# A nanobody interface with tRNA (cmo5U34)-methyltransferase

The starting design was a 117-residue nanobody (VHH) that could not be placed reliably on its target, a tRNA (cmo5U34)-methyltransferase from Eubacteriales. All structures and changes in binding were computed, and none was confirmed by measurement.

Target sequence: MKDNASSYNSSIYDENITSVLPYYTEFHAQVIDVVRVLAMEKEEPIRWLDTGCGTGTLALRALDVIPNVSFMLCDPSEGMLEVAKEKLSGKNVSFNVAASDQLSYENEFDIVTAIQSHHYYDIPTRELAVKKCYNALKEGGIFMTFENIRMSTEESDAMALNRWGQFLLEHGWSPEGVKNHQARRGVEMFPITIEQHLEMLKNAGFKSVNLLWTSYMQAGFWTVK

Starting design: DVQLVESGGGVVQPGGSLRLSCVASGYPVSIFDTGWYRQAPGKEREKVAHILIEGSTSYADSAKGRFTISRDESKNTVYLQMNSLRPEDTAAYYCRAITDDGSLDYWGQGTLVTVSS

Co-folded model of the target and the binder:
Amino acid sequence: MKDNASSYNSSIYDENITSVLPYYTEFHAQVIDVVRVLAMEKEEPIRWLDTGCGTGTLALRALDVIPNVSFMLCDPSEGMLEVAKEKLSGKNVSFNVAASDQLSYENEFDIVTAIQSHHYYDIPTRELAVKKCYNALKEGGIFMTFENIRMSTEESDAMALNRWGQFLLEHGWSPEGVKNHQARRGVEMFPITIEQHLEMLKNAGFKSVNLLWTSYMQAGFWTVK
Amino acid sequence: DVQLVESGGGVVQPGGSLRLSCVASGYPVSIFDTGWYRQAPGKEREKVAHILIEGSTSYADSAKGRFTISRDESKNTVYLQMNSLRPEDTAAYYCRAITDDGSLDYWGQGTLVTVSS
């Protein structure tokens, strides 16, 4: 496919996507800020794997502000990667059709990210995906992940879903759309608690496991190999 | 239920114009990368045009300079303005909406465009 795209506008992207995921653009900002600080401390190019990359928006935004990065973008969907290739045409980016649990990289990357991609897995597959991300990192490398979460009790989780549902209604969703979206939990999406995430990351072998961000039904985690 | 409903197809002479509409329901159209695809009889479905969440557009070579994709968030609608139509543009035209992470991926039922002398 030839490059026929018009120029990217991050301000319009930010406005549109926050109608579904409150503070979603902050997920990218938090990840990029961590990497920017790391890049200040290194002379070598940052090698960055983004798995479950979707249409490649994280990489596009990161390359705008961190000049010395080489990306590998992975996603199991060829259709998503087709869009990503258009958006990132001419950028220092490579592509691989693979899911996180199918990765085979070993000690290769400074940064691994999985943004809004692992909450579709059942527990055993998520554990394998996390382990594959761990293996892909160099010693001292950083893994960051953002996922939908559930709250610690059924009651608190229901309250959080109501809160999120009200946000969606106020941002152009129909009541049926909200109901259908939230019904995906337990069928297509399998969120776990923040505590379960922290334990899973520690069990994968990360020496440092931290909460990076939380908003509504999403949390971000920052780990060091 | 999320639905994409296309309209605006029809029969037109070569050199004519049509405007296709894709009305989304259930979700705001602004959260999708949206595209128009077409399928002529006996052929594979092919991309015609895309408009991304952030508003950038891209076109297949066959559409470039003749077709324009646009989005109206207030009407929850994506449009394809087709000018200088040719007999080879004859196809069923489909709207597709896909979220950035691929979690939602929807197709409309299509609208037929026939360009004949």

Numbering runs sequentially along each chain and follows no antibody scheme. Each round mutated the running best binder, and the partners named for its residues belong to the target.

## The CDR2 and CDR3 loops

In round 1, aspartate in place of both Leu52 and Gly102 was expected to make binding neither stronger nor weaker. Neither design had a dependable pose, and the start remained the running best.

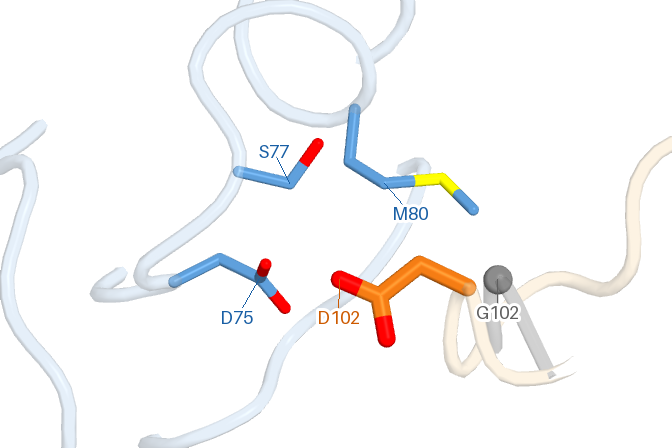
Aspartate in place of Gly102 near target Asp75, Ser77 and Met80, with old side chains in gray, new ones in orange and target residues in blue. Each close-up shows one of several predicted models, with close polar atoms joined by dashes; the text goes by what most predictions agree on, which may be fewer bonds.

In round 2, leucine in place of Ile53 and proline in place of Ser56 were predicted to reduce affinity. The binder's placement remained uncertain, so no contact explained the decline, and the pair was dropped.

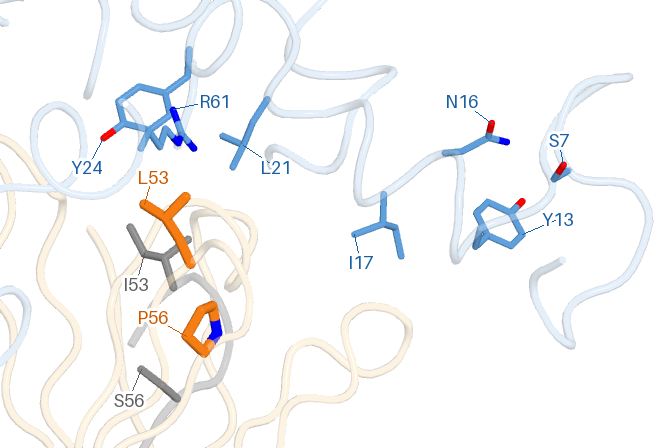
Leucine in place of Ile53 and proline in place of Ser56, with target Tyr13, Asn16 and Ile17.

In round 3, phenylalanine in place of Leu52 and asparagine in place of Asp101 produced tighter modelled binding, and both were kept. A defined pose emerged, with Phe52 against target Val83, Glu86 and Lys87, while Asn101 only grazed Gly54 and Tyr120. The aromatic ring may have suited the aliphatic parts of those helical side chains, although neither mutation was tested alone.

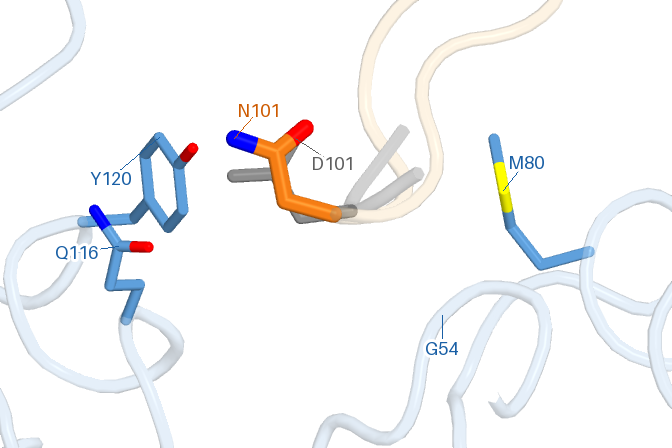
Asparagine in place of Asp101, with target Gly54, Gln116 and Tyr120.

## CDR1 and the flanks of CDR3

Round 4 put leucine in place of Ile31 and glycine in place of Asp33: predicted binding deteriorated sharply, and the pair was discarded. Ile31 had rested on target Val20, while Asp33 had made a hydrogen bond to Thr55 and a salt bridge with Lys87. The variant had no reliable pose, plausibly in part because glycine cannot replace a carboxylate.

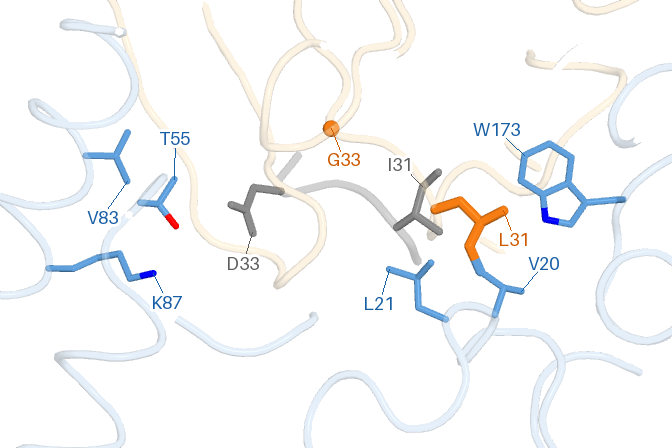
Leucine in place of Ile31 and glycine in place of Asp33, with target Val20, Thr55 and Lys87.

In round 5, phenylalanine in place of Arg96 and tyrosine in place of Ile98 were expected to make binding much weaker, and were not retained. Arg96 had brushed target Val83, and Ile98 had lain against Met80. The pose again became uncertain, leaving crowding by the aromatic rings as only a conjecture.

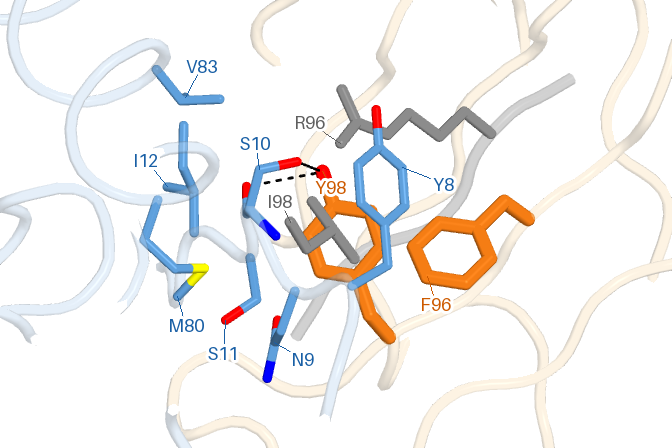
Phenylalanine in place of Arg96 and tyrosine in place of Ile98, with target Met80 and Val83.

In round 6, arginine in place of Ser30 and leucine in place of Ile98 were predicted to enhance affinity, giving a new running best. Ser30 had lacked a stable partner, whereas the longer arginine lay along target Asn16 and Val20 and hydrogen-bonded to Ser19. Leu98 kept the Met80 contact and added Thr55. Binder Ile53 also gained packing against Tyr13 and Ile17 and a backbone hydrogen bond to Asn16. Together these gains apparently outweighed the loss of contacts from binder Gly26 to Ser174 and from binder Glu54 to Leu60.

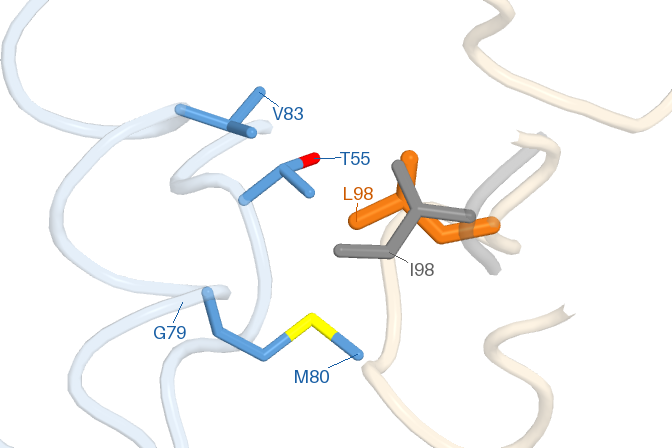
Leucine in place of Ile98, with target Thr55 and Met80.

In round 7, valine in place of both Ile31 and Ser103 produced far looser modelled binding, and the variant was set aside. Val31 still met target Ile17 and Val20. Position 103 exchanged a backbone hydrogen bond to Arg184 for packing against Gln116 and Tyr120, suggesting that the branched side chain may have repositioned the loop.

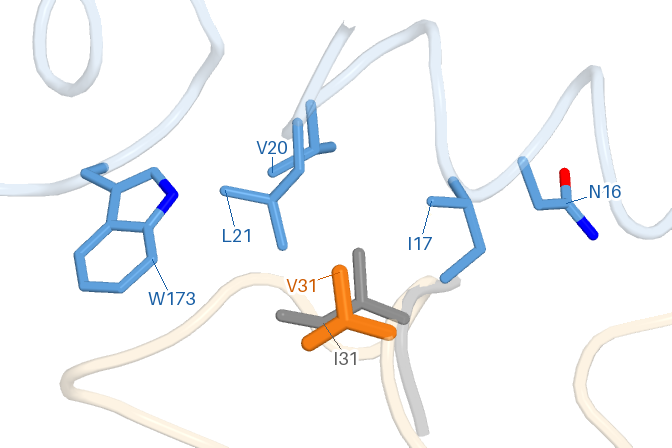
Valine in place of Ile31, with target Ile17 and Val20.

## Contacts along the target's helices

Round 8 put alanine in place of Phe52 and tyrosine in place of Ser58: predicted binding fell steeply, and the running best stood. Ala52 lost the ring's contacts with target Glu86 and Lys87, and Tyr58 touched Glu86 without serine's hydrogen bond. Binder Asp33 also lost its bonds to Thr55 and Lys87, so the disruption appeared to spread through the neighbouring polar network.

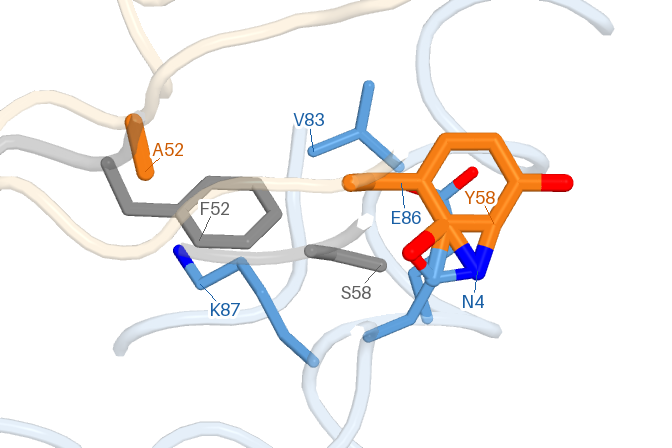
Alanine in place of Phe52 and tyrosine in place of Ser58, with target Glu86 and Lys87.

In round 9, glutamine in place of Arg30 and phenylalanine in place of Arg96 were expected to weaken binding, and neither was kept. Gln30 preserved the packing against target Asn16 and Val20 but lost the Ser19 hydrogen bond. Phe96 gave up arginine's light contacts with Gly79, Met80 and Val83. Either loss could have mattered, and new packing elsewhere apparently did not compensate.

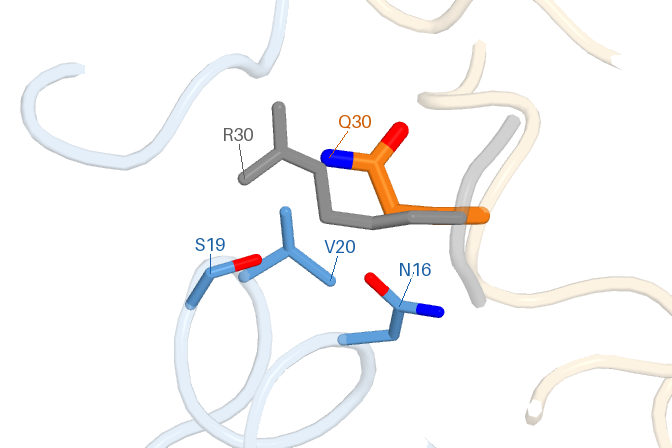
Glutamine in place of Arg30, with target Asn16, Ser19 and Val20.

In round 10, leucine in place of Glu54 and glycine in place of Asp100 were predicted to reduce affinity greatly, and were discarded. Asp100 had hydrogen-bonded to target Tyr13 and Thr57, whose hydroxyls suit a carboxylate, whereas glycine kept only a backbone bond to Thr55. Glu54 had rested on Tyr8 and Tyr13, but leucine merely skimmed Leu60 and Arg61. The pose shifted, perhaps because both mutations loosened the hold on Tyr13.

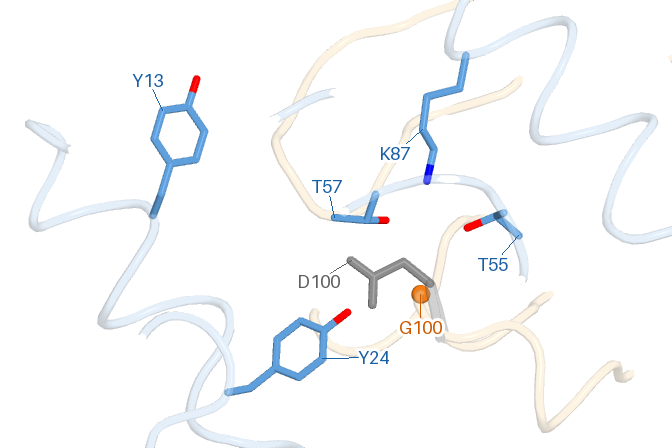
Glycine in place of Asp100, with target Tyr13, Thr55 and Thr57.

In round 11, tyrosine in place of Ile31 and glycine in place of Leu98 produced looser computed binding, and were dropped. Tyr31 lay against target Ile17 and Thr18 and hydrogen-bonded to their backbone, but lacked isoleucine's Val20 contact. Gly98 lost both Thr55 and Met80. In the shifted pose, the new polar bonds seemingly failed to offset the lost packing.

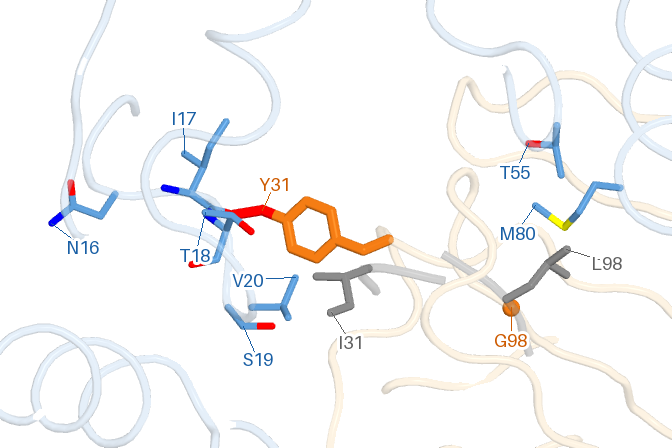
Tyrosine in place of Ile31 and glycine in place of Leu98, with target Ile17, Thr18, Thr55 and Met80.

Round 12 put lysine in place of Pro28: predicted binding deteriorated, and proline stayed. Its ring had nestled against target Val20, Gly172 and Trp173, whereas lysine scarcely reached Ser19 and Val20. The binder moved, and its Ile53 lost Tyr13, Asn16 and Ile17. This single mutation suggested that a compact, rigid residue here helped to position CDR2 as well.

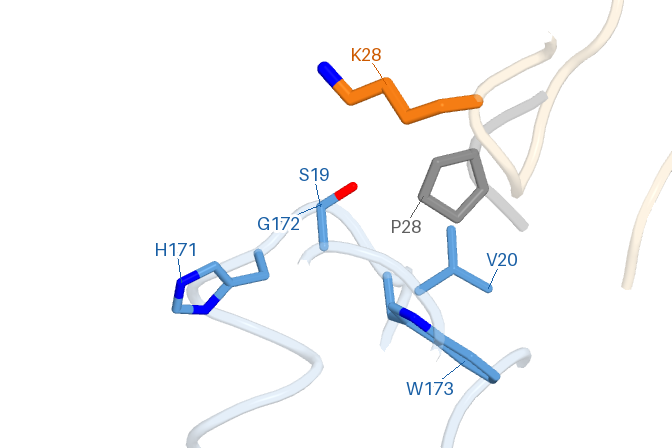
Lysine in place of Pro28, with target Val20, Gly172 and Trp173.

## The tip of CDR3 and the edge of CDR1

In round 13, leucine in place of Thr99 was expected to strengthen binding, and it was carried forward. Threonine had made only glancing contact with target Thr55, while leucine settled against Leu21 and Tyr24. Binder Asn101 also gained packing and a backbone hydrogen bond with Tyr24. The larger nonpolar side chain probably covered a hydrophobic patch that threonine had left unused.

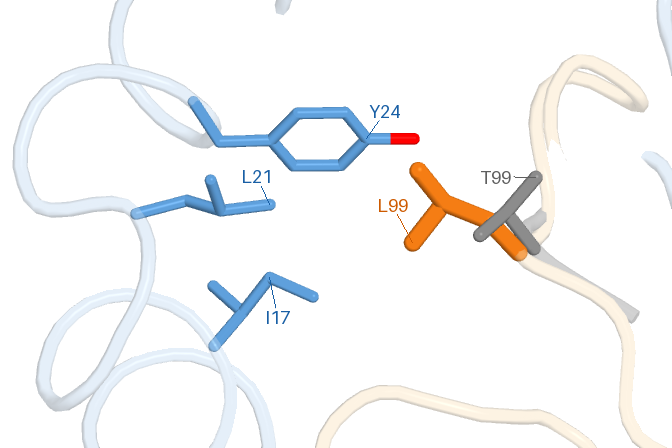
Leucine in place of Thr99, with target Ile17, Leu21 and Tyr24.

In round 14, leucine in place of Tyr27 and aspartate in place of Asn101 were predicted to enhance affinity, and both were kept. Leu27 met target Trp173 as tyrosine had. The restored Asp101 retained the packing and backbone hydrogen bond with Tyr24 and the hydrogen bond to Gln116. Binder Ser58 gained packing against Glu86, but such similar contacts did little to explain the improvement.

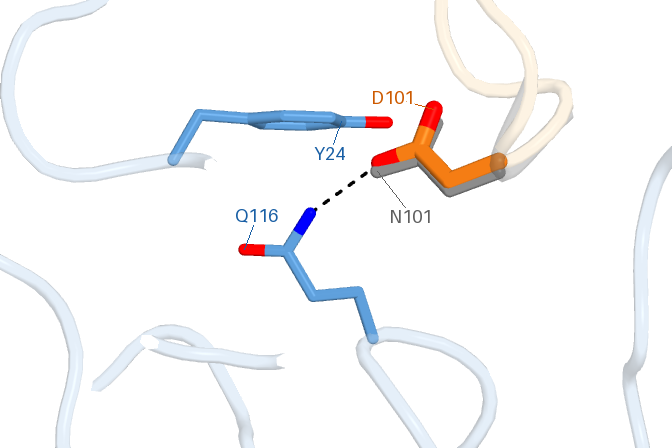
Aspartate in place of Asn101, with target Tyr24 and Gln116.

In round 15, phenylalanine in place of Gly102 produced much looser modelled binding, and glycine stayed. Glycine had hardly touched target Met80, whereas Phe102 contacted Leu21, Tyr24, Trp173 and His181 and made backbone hydrogen bonds to Tyr120 and Arg184. However, binder Leu99 lost Leu21 and Tyr24, and binder Asp100 lost its Tyr13 hydrogen bond while gaining bonds to Thr55. The ring appeared to compete for a patch that Leu99 already filled.

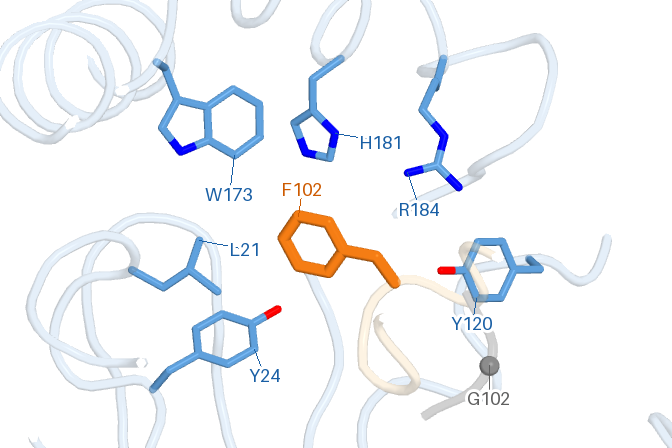
Phenylalanine in place of Gly102, with the old binder laid onto the new pose beside target Leu21, Tyr24, Trp173 and His181.

## The assembled interface

The best design overall came from round 14 and differed from the start by Leu27, Arg30, Phe52, Leu98 and Leu99. It was predicted to bind far better than the start, with moderate confidence in its interface.

Final design: DVQLVESGGGVVQPGGSLRLSCVASGLPVRIFDTGWYRQAPGKEREKVAHIFIEGSTSYADSAKGRFTISRDESKNTVYLQMNSLRPEDTAAYYCRALLDDGSLDYWGQGTLVTVSS

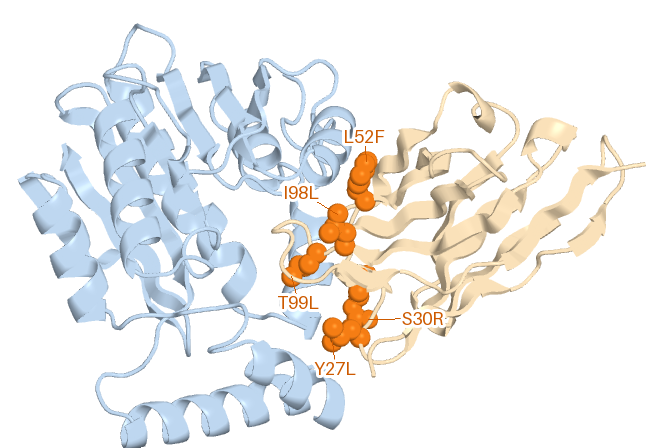
The final complex, with the target in pale blue, the binder in pale orange and side chains that differ from the start as orange spheres.

In CDR1, the predictions favored leucine at 27 against target Trp173, proline at 28 and isoleucine at 31 against Val20, and arginine at 30 reaching Ser19. Nonpolar packing continued with binder Ile53 on Tyr13 and Ile17, Phe52 on Lys87, Leu98 on Thr55 and Met80, and Leu99 on Leu21 and Tyr24. The favored polar contacts joined binder Asp33 to Thr55 and Lys87, Asp100 to Tyr13, Tyr24 and Thr57, and Asp101 to Gln116. Binder Lys47, His50 and Ser58 surrounded target Glu86, and the backbone of binder Ser103 engaged Arg184.

Single mutations argued against lysine at 28 and a bulky ring at 102. Paired mutations, less conclusively, argued against trimming positions 33, 52, 98 or 100 to glycine or alanine, replacing Ile31, or putting phenylalanine at 96. Overall, the predictions favored filling unused surface while leaving the central packing and hydrogen bonds intact.